Improving a Nanobody Against a Cupin Domain, Step by Step

The target is the (S)-ureidoglycine aminohydrolase cupin domain-containing protein from Candidatus Methylacidithermus pantelleriae.

Target sequence: MYLRPREREKALKREVHLGFFFPPKEKSRYGIPMSKGVAMKIQVQSHPPKEKLEALQVDQWPIWTKEPSRFPWHYDSSETCYILEGEALVTPLGANESVRIREGDLVHFPAGLSCHWEVVRPIRKRYRLGASPAQEP

Starting binder, a nanobody, numbered sequentially along the chain: QVQLVESGGGLVQAGGSLRLSCAASGSISSFAIAGWYRQAPGKQRELVAAITRRGIINYADSVKGRFTLSRDNAKNTVYLQMNSLKPEDTAVYYCNVASRQQYWGQGTQVTVSS

Predicted starting complex, target first:
Amino acid sequence: MYLRPREREKALKREVHLGFFFPPKEKSRYGIPMSKGVAMKIQVQSHPPKEKLEALQVDQWPIWTKEPSRFPWHYDSSETCYILEGEALVTPLGANESVRIREGDLVHFPAGLSCHWEVVRPIRKRYRLGASPAQEP
Amino acid sequence: QVQLVESGGGLVQAGGSLRLSCAASGSISSFAIAGWYRQAPGKQRELVAAITRRGIINYADSVKGRFTLSRDNAKNTVYLQMNSLKPEDTAVYYCNVASRQQYWGQGTQVTVSS
Repeated sequence: MYLRPREREKALKREVHLGFFFPPKEKSRYGIPMSKGVAMKIQVQSHPPKEKLEALQVDQWPIWTKEPSRFPWHYDSSETCYILEGEALVTPLGANESVRIREGDLVHFPAGLSCHWEVVRPIRKRYRLGASPAQEP
Repeated sequence: QVQLVESGGGLVQAGGSLRLSCAASGSISSFAIAGWYRQAPGKQRELVAAITRRGIINYADSVKGRFTLSRDNAKNTVYLQMNSLKPEDTAVYYCNVASRQQYWGQGTQVTVSS
């Protein structure tokens, strides 16, 4: 997703809104595929407001743990997770950059994502799977 | 449920070539990712090359231009052509297929002597 030049530098960082399944259907008047490309991005919101976590009922989500390791992963459906402990680098296949996730991050992995995981410190996360994916990468 | 058998490893001099093969007991095309990882003594396992169901191929920077990953879905086989081998390529090479589950082969040793 490309921001308009005038507002570029602010909150562009890690400002991620929960429940943001990029509805890929933005009519783009300034270029072609604004909506499609964004659907494949890993989204990270560091230290989301407590109200957001409560609204999502994160404390009721199942827990997943993983020791330091390196492995591939594919998301047949989307996943939203909240990192309770640890740190990992997640690299979409075909991408040049890793996304770091760590304690306090609310993370969204889009459906259809194939990636490489590197768990740097033992991970413990709460996770919730989304609906069936409508498309493949 | 799926078995992966690697072959083609061995001892080779630096600058040489090897071709690794990975035969699957099931359909490789049913998995979103197929590829190769390697693990050198005393090091963590690392990605070498992976291919997605749609044909996107990713190589580790250290092997780009020297290694070529290919897949033959009809033979349920994944290949890794390794050229211009270096001593730092010495490792056990593991075939892998993945979706929400991962399957790993037993590994094949590649040793590159200087």

All structures and binding outcomes described here were computed; none was measured in the laboratory.

Step 1. Affinity annotation (Ile33 to Leu, Ile57 to Thr, Gln102 to Pro): predicted improvement over the running best, which here was the starting design. In CDR1, Ile33 had packed against the target's Pro72, Trp73, Leu93 and Ser114; Leu33 kept all but Trp73. In CDR3, Gln102 had packed on Phe71 and hydrogen-bonded through its side chain to the backbone of Pro72, while Pro102 packed on Pro72 and Trp73. Residue 57, in CDR2, had no steady contact either way. The binder's Tyr37 and Arg100 also gained hydrogen bonds, to Phe71 and His74. A nonpolar proline plausibly suits this proline-and-tryptophan surface, but the three mutations came together and cannot be credited separately. All three were carried forward.

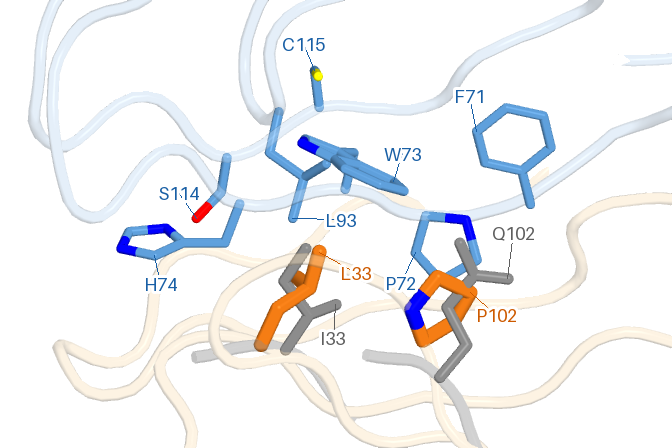
Close-up of Ile33 to Leu and Gln102 to Pro, with the old side chains gray, the new ones orange and target residues including Pro72, Trp73 and Leu93 blue. The close-ups each come from a single predicted structure, whose polar contacts are dashed; the text follows the consensus of the predictions, so the two can differ.

Step 2. Honestly, the Thr52 to Ile, Asn58 to Tyr, Ser99 to Leu mutant looks like a big step backward in the predictions. In the running best, Thr52 and Asn58 of CDR2 both packed on the target's Leu93, and Ser99 of CDR3 sat lightly against His74 and Asp76. With the three changes, the model no longer settled on a reliable binding arrangement, so there are no new contacts to read. Together the mutations put greasier side chains where polar ones had been, which may be the trouble, though the blame cannot be divided. The running best stayed as it was.

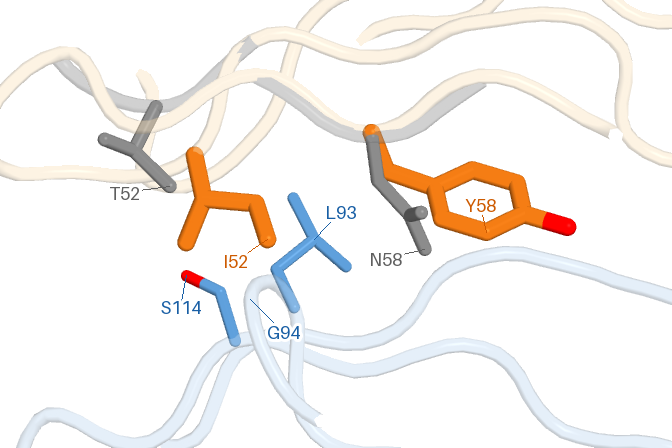
Close-up of Thr52 to Ile and Asn58 to Tyr, laid onto the earlier design's pose, with the target's Leu93, Gly94 and Ser114.

Step 3. With Asn96 to Arg in place, the binder appears to underperform the running best by a wide margin, as modelled. Asn96 is in CDR3, where it made only light contact with the target's Pro72. The arginine variant gave no dependable pose. Since this mutation was made alone, the predicted loss belongs to it. A likely reason is that arginine is both longer and charged, and a proline offers that charge no partner. Asn96 was kept.

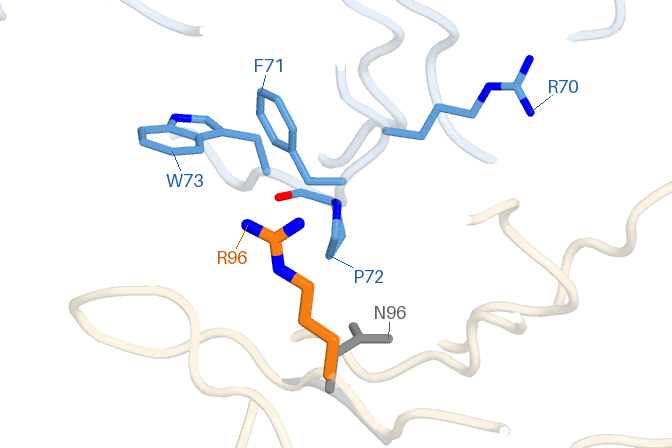
Close-up of Asn96 to Arg, laid onto the earlier design's pose, with the target's Arg70, Phe71, Pro72 and Trp73.

Step 4. The effect of Ile56 to Thr on binding was predicted to be neutral. Ile56, in CDR2, had packed on the target's Leu93; the smaller, more polar Thr56 made no steady contact, and neighboring Thr52 lost its packing on Leu93 too. In exchange, the framework residue Gln44 came to pack on the target's Arg70. That new contact may have offset the loss, though the contacts alone do not prove it. With no gain to bank, the running best kept Ile56.

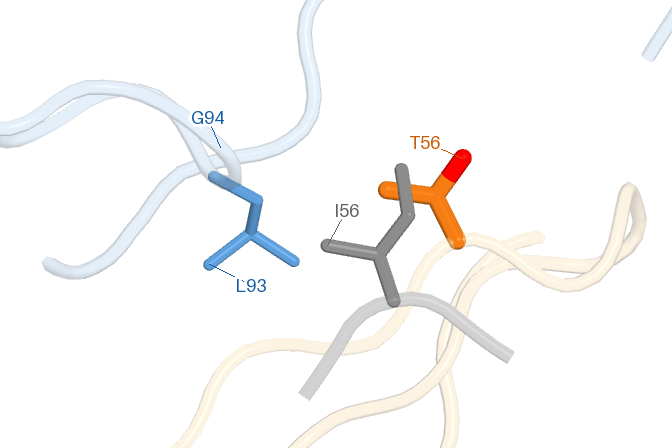
Close-up of Ile56 to Thr, with the target's Leu93 and Gly94.

Step 5. Affinity annotation (Pro102 to Gln): large predicted decline from the running best. This mutation restored the starting residue at one CDR3 position while leaving Leu33 and Thr57 in place. Pro102 had packed on the target's Pro72 and Trp73; with Gln102, no trustworthy pose emerged. The inference is that a nonpolar side chain is favored against this surface. The test shows that the running best depended on Pro102, although it does not show that proline alone produced the gain in step 1. Pro102 stayed.

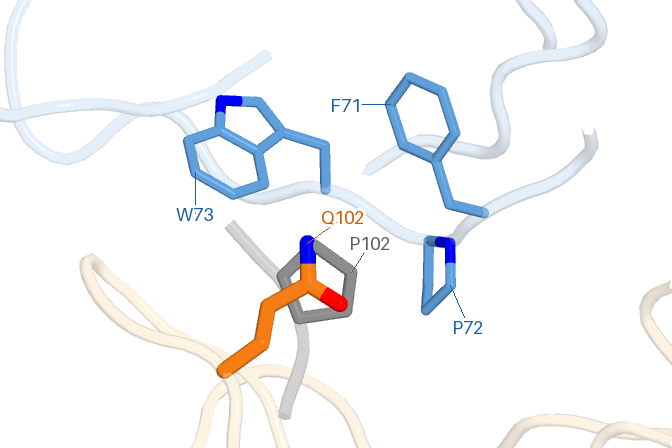
Close-up of Pro102 to Gln, with the target's Phe71, Pro72 and Trp73.

Step 6. Honestly, the Leu33 to Ile, Ser99 to Gly, Arg100 to Ala mutant looks like a big step backward by prediction. Leu33 had packed on the target's Pro72, Leu93 and Ser114, and Ser99 had grazed His74 and Asp76. Arg100, in CDR3, had done much more: salt bridges with Asp76 and Glu79, packing on Asp76 and Leu129, and a backbone-to-backbone hydrogen bond with His74. The variant yielded no reliable pose. Alanine cannot supply arginine's positive charge to those two acids, which is a plausible cause, but the three changes were not separated. None was kept.

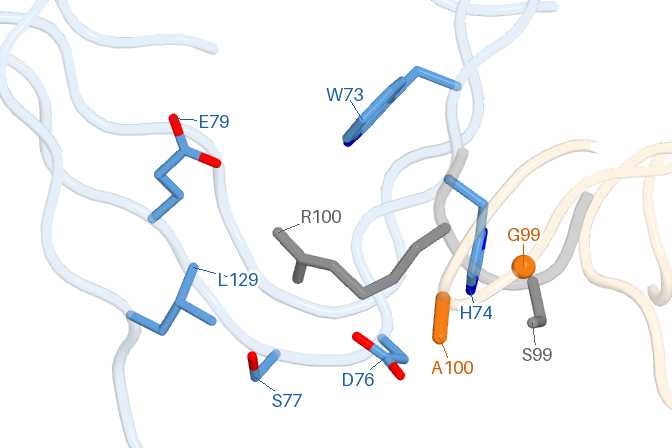
Close-up of Arg100 to Ala and Ser99 to Gly, laid onto the earlier design's pose, with target residues including His74, Asp76 and Glu79.

Step 7. With Thr52 to Asp in place, the binder appears to outbind the running best, according to the model. Residue 52 of CDR2 packed on the target's Leu93 both before and after, and the only listed change elsewhere was that Arg100 no longer packed on Asp76. The contacts therefore do not explain the predicted gain: an acid beside a leucine is not an obvious improvement, and no new partner for its charge appeared. Asp52 was carried forward.

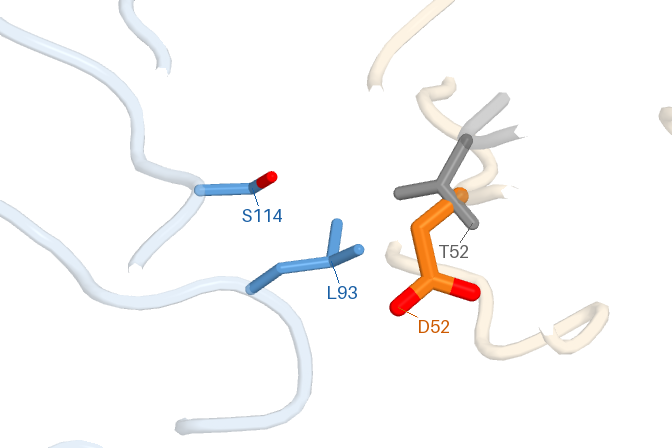
Close-up of Thr52 to Asp, with the target's Leu93 and Ser114.

Step 8. The effect of Asn58 to Tyr on binding was predicted to be detrimental. Asn58, in CDR2, had lain lightly against the target's Leu93, Gly94 and Ala95. Tyr58 packed more firmly on Leu93, yet the whole pose shifted and Leu33 lost its own packing on that same leucine. The larger aromatic ring probably crowded the site, gaining one contact at the expense of another. The same mutation appeared in step 2, but here it was tested alone, on the Asp52 background. Asn58 remained.

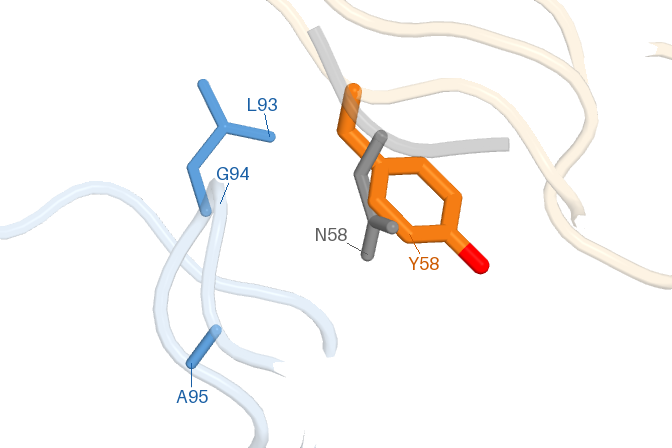
Close-up of Asn58 to Tyr, with the target's Leu93, Gly94 and Ala95.

Step 9. Affinity annotation (Leu33 to Phe, Ser99 to Leu, Pro102 to Tyr): large predicted decline from the running best. Leu33 had packed on the target's Pro72, Leu93 and Ser114, Pro102 on Pro72 and Trp73, and Ser99 had touched His74 and Asp76 only lightly. The model found no convincing arrangement for the variant. All three replacements are larger than what they replaced, so the combined bulk may not have fitted, but which one did the harm is unknown. The running best was unchanged.

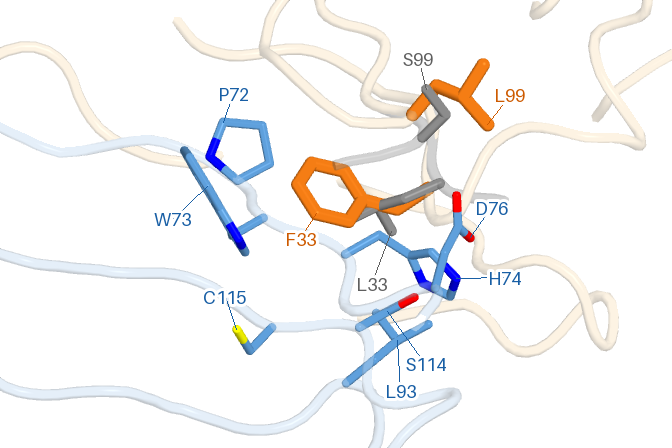
Close-up of Leu33 to Phe and Ser99 to Leu, laid onto the earlier design's pose, with target residues including Pro72, His74 and Leu93.

Step 10. Honestly, the Leu33 to Lys mutant looks like a big step backward, as computed. This was a single change in CDR1, at the residue packed on the target's Pro72, Leu93 and Ser114. With lysine there, no dependable pose was found. The likely reason is charge: lysine brings a positive group to a spot where leucine had been resting largely on nonpolar side chains. Leu33 was retained.

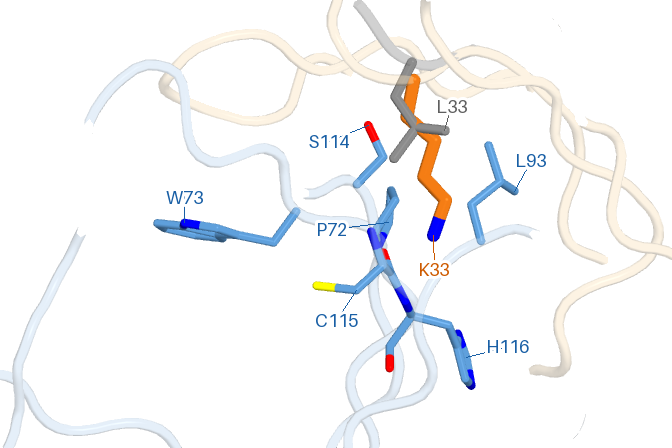
Close-up of Leu33 to Lys, laid onto the earlier design's pose, with target residues including Pro72, Leu93 and Ser114.

Step 11. With Leu33 to Trp, Ile56 to Trp and Arg100 to Met in place, the binder appears to underperform the running best badly in the predictions. Leu33 had packed on the target's Pro72, Leu93 and Ser114, and Ile56 on Leu93. Arg100 had formed a salt bridge with Glu79, packed on Trp73 and Leu129, and shared a backbone hydrogen bond with His74. The variant produced no reliable pose. Methionine lacks the charge to pair with Glu79, which may have contributed, as may the two bulky tryptophans. The running best stood.

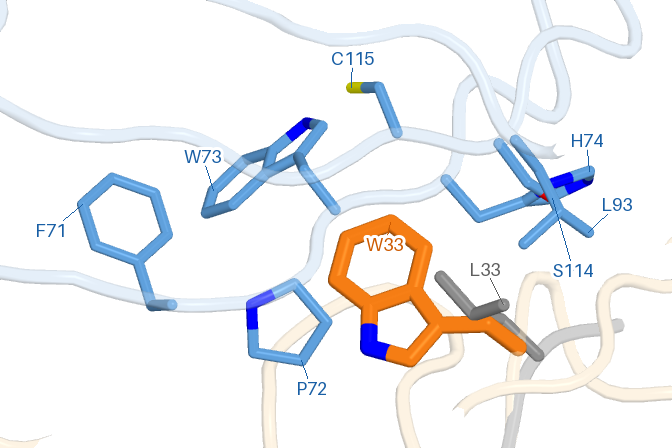
Close-up of Leu33 to Trp, laid onto the earlier design's pose, with target residues including Pro72, Trp73 and Leu93.

Step 12. The effect of Thr57 to Ile, Gln101 to Arg and Pro102 to Gln on binding was predicted to be strongly detrimental. Thr57 had only brushed the target's Leu93 and Gly94, Gln101 of CDR3 had packed on Trp73, and Pro102 on Pro72 and Trp73. No trustworthy pose came out. Step 5 had already linked Pro102 to Gln, alone, with a large predicted loss, so that change may suffice as an explanation; the other two cannot be judged from this test. None was adopted.

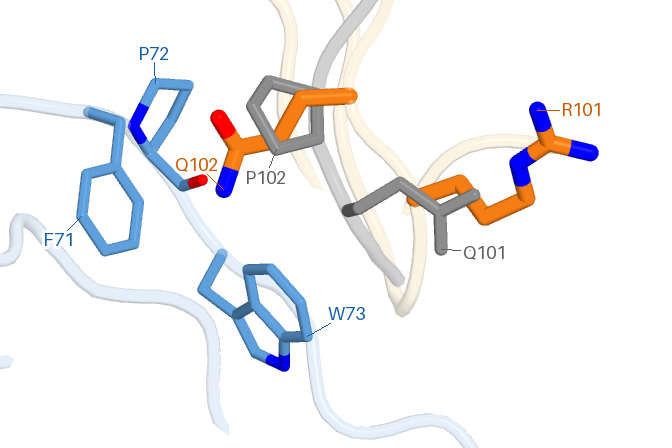
Close-up of Pro102 to Gln and Gln101 to Arg, laid onto the earlier design's pose, with the target's Phe71, Pro72 and Trp73.

Step 13. Affinity annotation (Ala34 to Met): predicted improvement over the running best. Residue 34 is in CDR1 but had no steady contact with the target, as alanine or as methionine. What changed was elsewhere: the side chain of Asn58 gained a hydrogen bond to the backbone of the target's Pro92. The larger methionine may act indirectly, through the binder's own packing, but the contacts do not establish this. Met34 was carried forward.

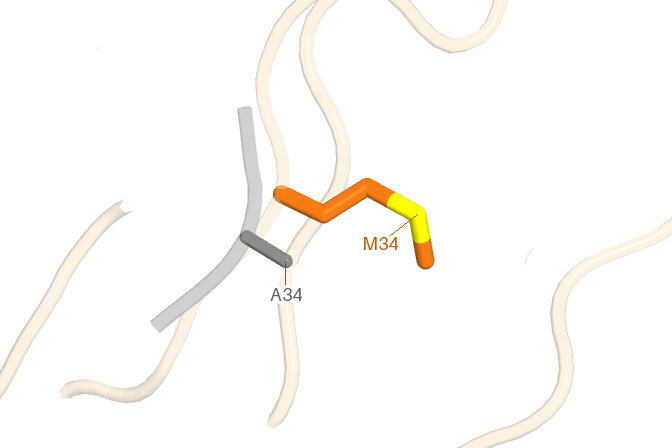
Close-up of Ala34 to Met, where no target residue is close enough to be drawn.

Step 14. Honestly, the Ala98 to Ile mutant looks like a big step backward in the model. Ala98, in CDR3, had lightly touched the target's Trp73 and His74. Ile98 packed on Pro72 and Trp73, which sounds helpful, but Leu33 lost its packing on Pro72, and Tyr37 lost both its packing on Arg70 and its hydrogen bond to the backbone of Phe71. The bulkier side chain probably displaced better-placed neighbors. Ala98 was kept.

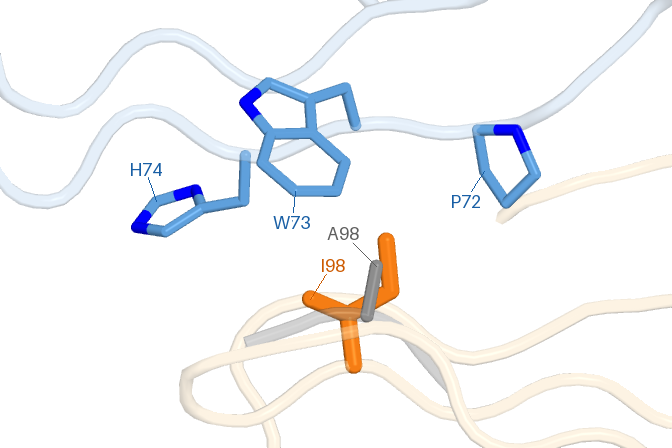
Close-up of Ala98 to Ile, with the target's Pro72, Trp73 and His74.

Step 15. With Ala50 to Val in place, the binder appears to underperform the running best by a wide margin, as predicted. Residue 50, in CDR2, only skimmed the target's Leu93 before and after. Even so, the pose shifted: Tyr37 lost its hydrogen bond to the backbone of Phe71, Leu47 its packing on His116, and Asn58 its hydrogen bond to the backbone of Pro92. Valine's modest extra bulk may be too much at this position. Ala50 remained.

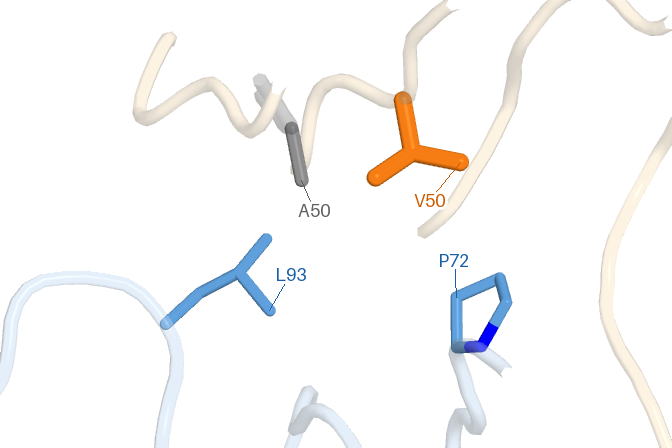
Close-up of Ala50 to Val, with the target's Pro72 and Leu93.

Step 16. The effect of Asp52 to Ala on binding was predicted to be strongly detrimental. Asp52 had packed on the target's Leu93, and the alanine variant gave no reliable pose. Alanine is smaller and has no charge, so either loss could matter; the contacts do not say which. Asp52 was kept.

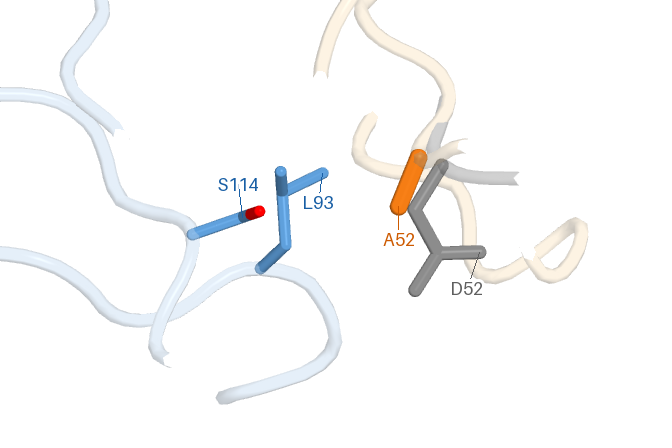
Close-up of Asp52 to Ala, with the target's Leu93 and Ser114.

The best design overall was the one reached at step 13, carrying Leu33, Met34, Asp52, Thr57 and Pro102, and it was predicted to be far better than the starting binder.

Best design sequence: QVQLVESGGGLVQAGGSLRLSCAASGSISSFALMGWYRQAPGKQRELVAAIDRRGITNYADSVKGRFTLSRDNAKNTVYLQMNSLKPEDTAVYYCNVASRQPYWGQGTQVTVSS

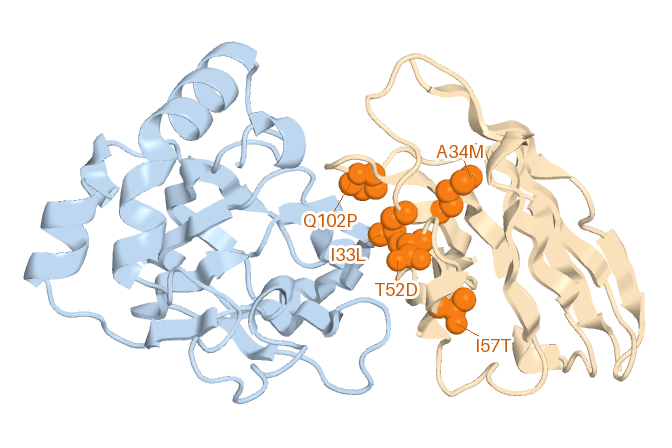
The whole final complex, with the target pale blue, the binder pale orange and the side chains that differ from the start shown as orange spheres.

What does this target want from a binder? The predictions favor a nonpolar, closely fitted surface with charge at its edge. At position 33, a medium-sized aliphatic side chain suits the target's Pro72 and Leu93. Lysine alone was predicted to be very costly there, while phenylalanine and tryptophan failed only in combinations. At position 102, proline is favored against Pro72 and Trp73, and returning to glutamine was costly. Arg100 pairs with the target's Asp76 and Glu79, so a positive charge looks valuable, though its replacements were never tested alone.

In CDR2, Asp52 is favored over threonine and alanine for reasons the contacts leave open. Asn58 is best left as a modest polar residue that can hydrogen-bond to the backbone of Pro92 and Gly94, while position 56 tolerated threonine. Positions 50 and 98 favor alanine, and position 96 favors asparagine over arginine. Met34 appears to help without touching the target. The framework residues Tyr37 and Trp104 also pack on Phe71 and Pro72, but were never varied. Above all, the predictions advise against adding bulk merely to gain a contact: Tyr58 and Ile98 each did so, and each cost the binder contacts elsewhere.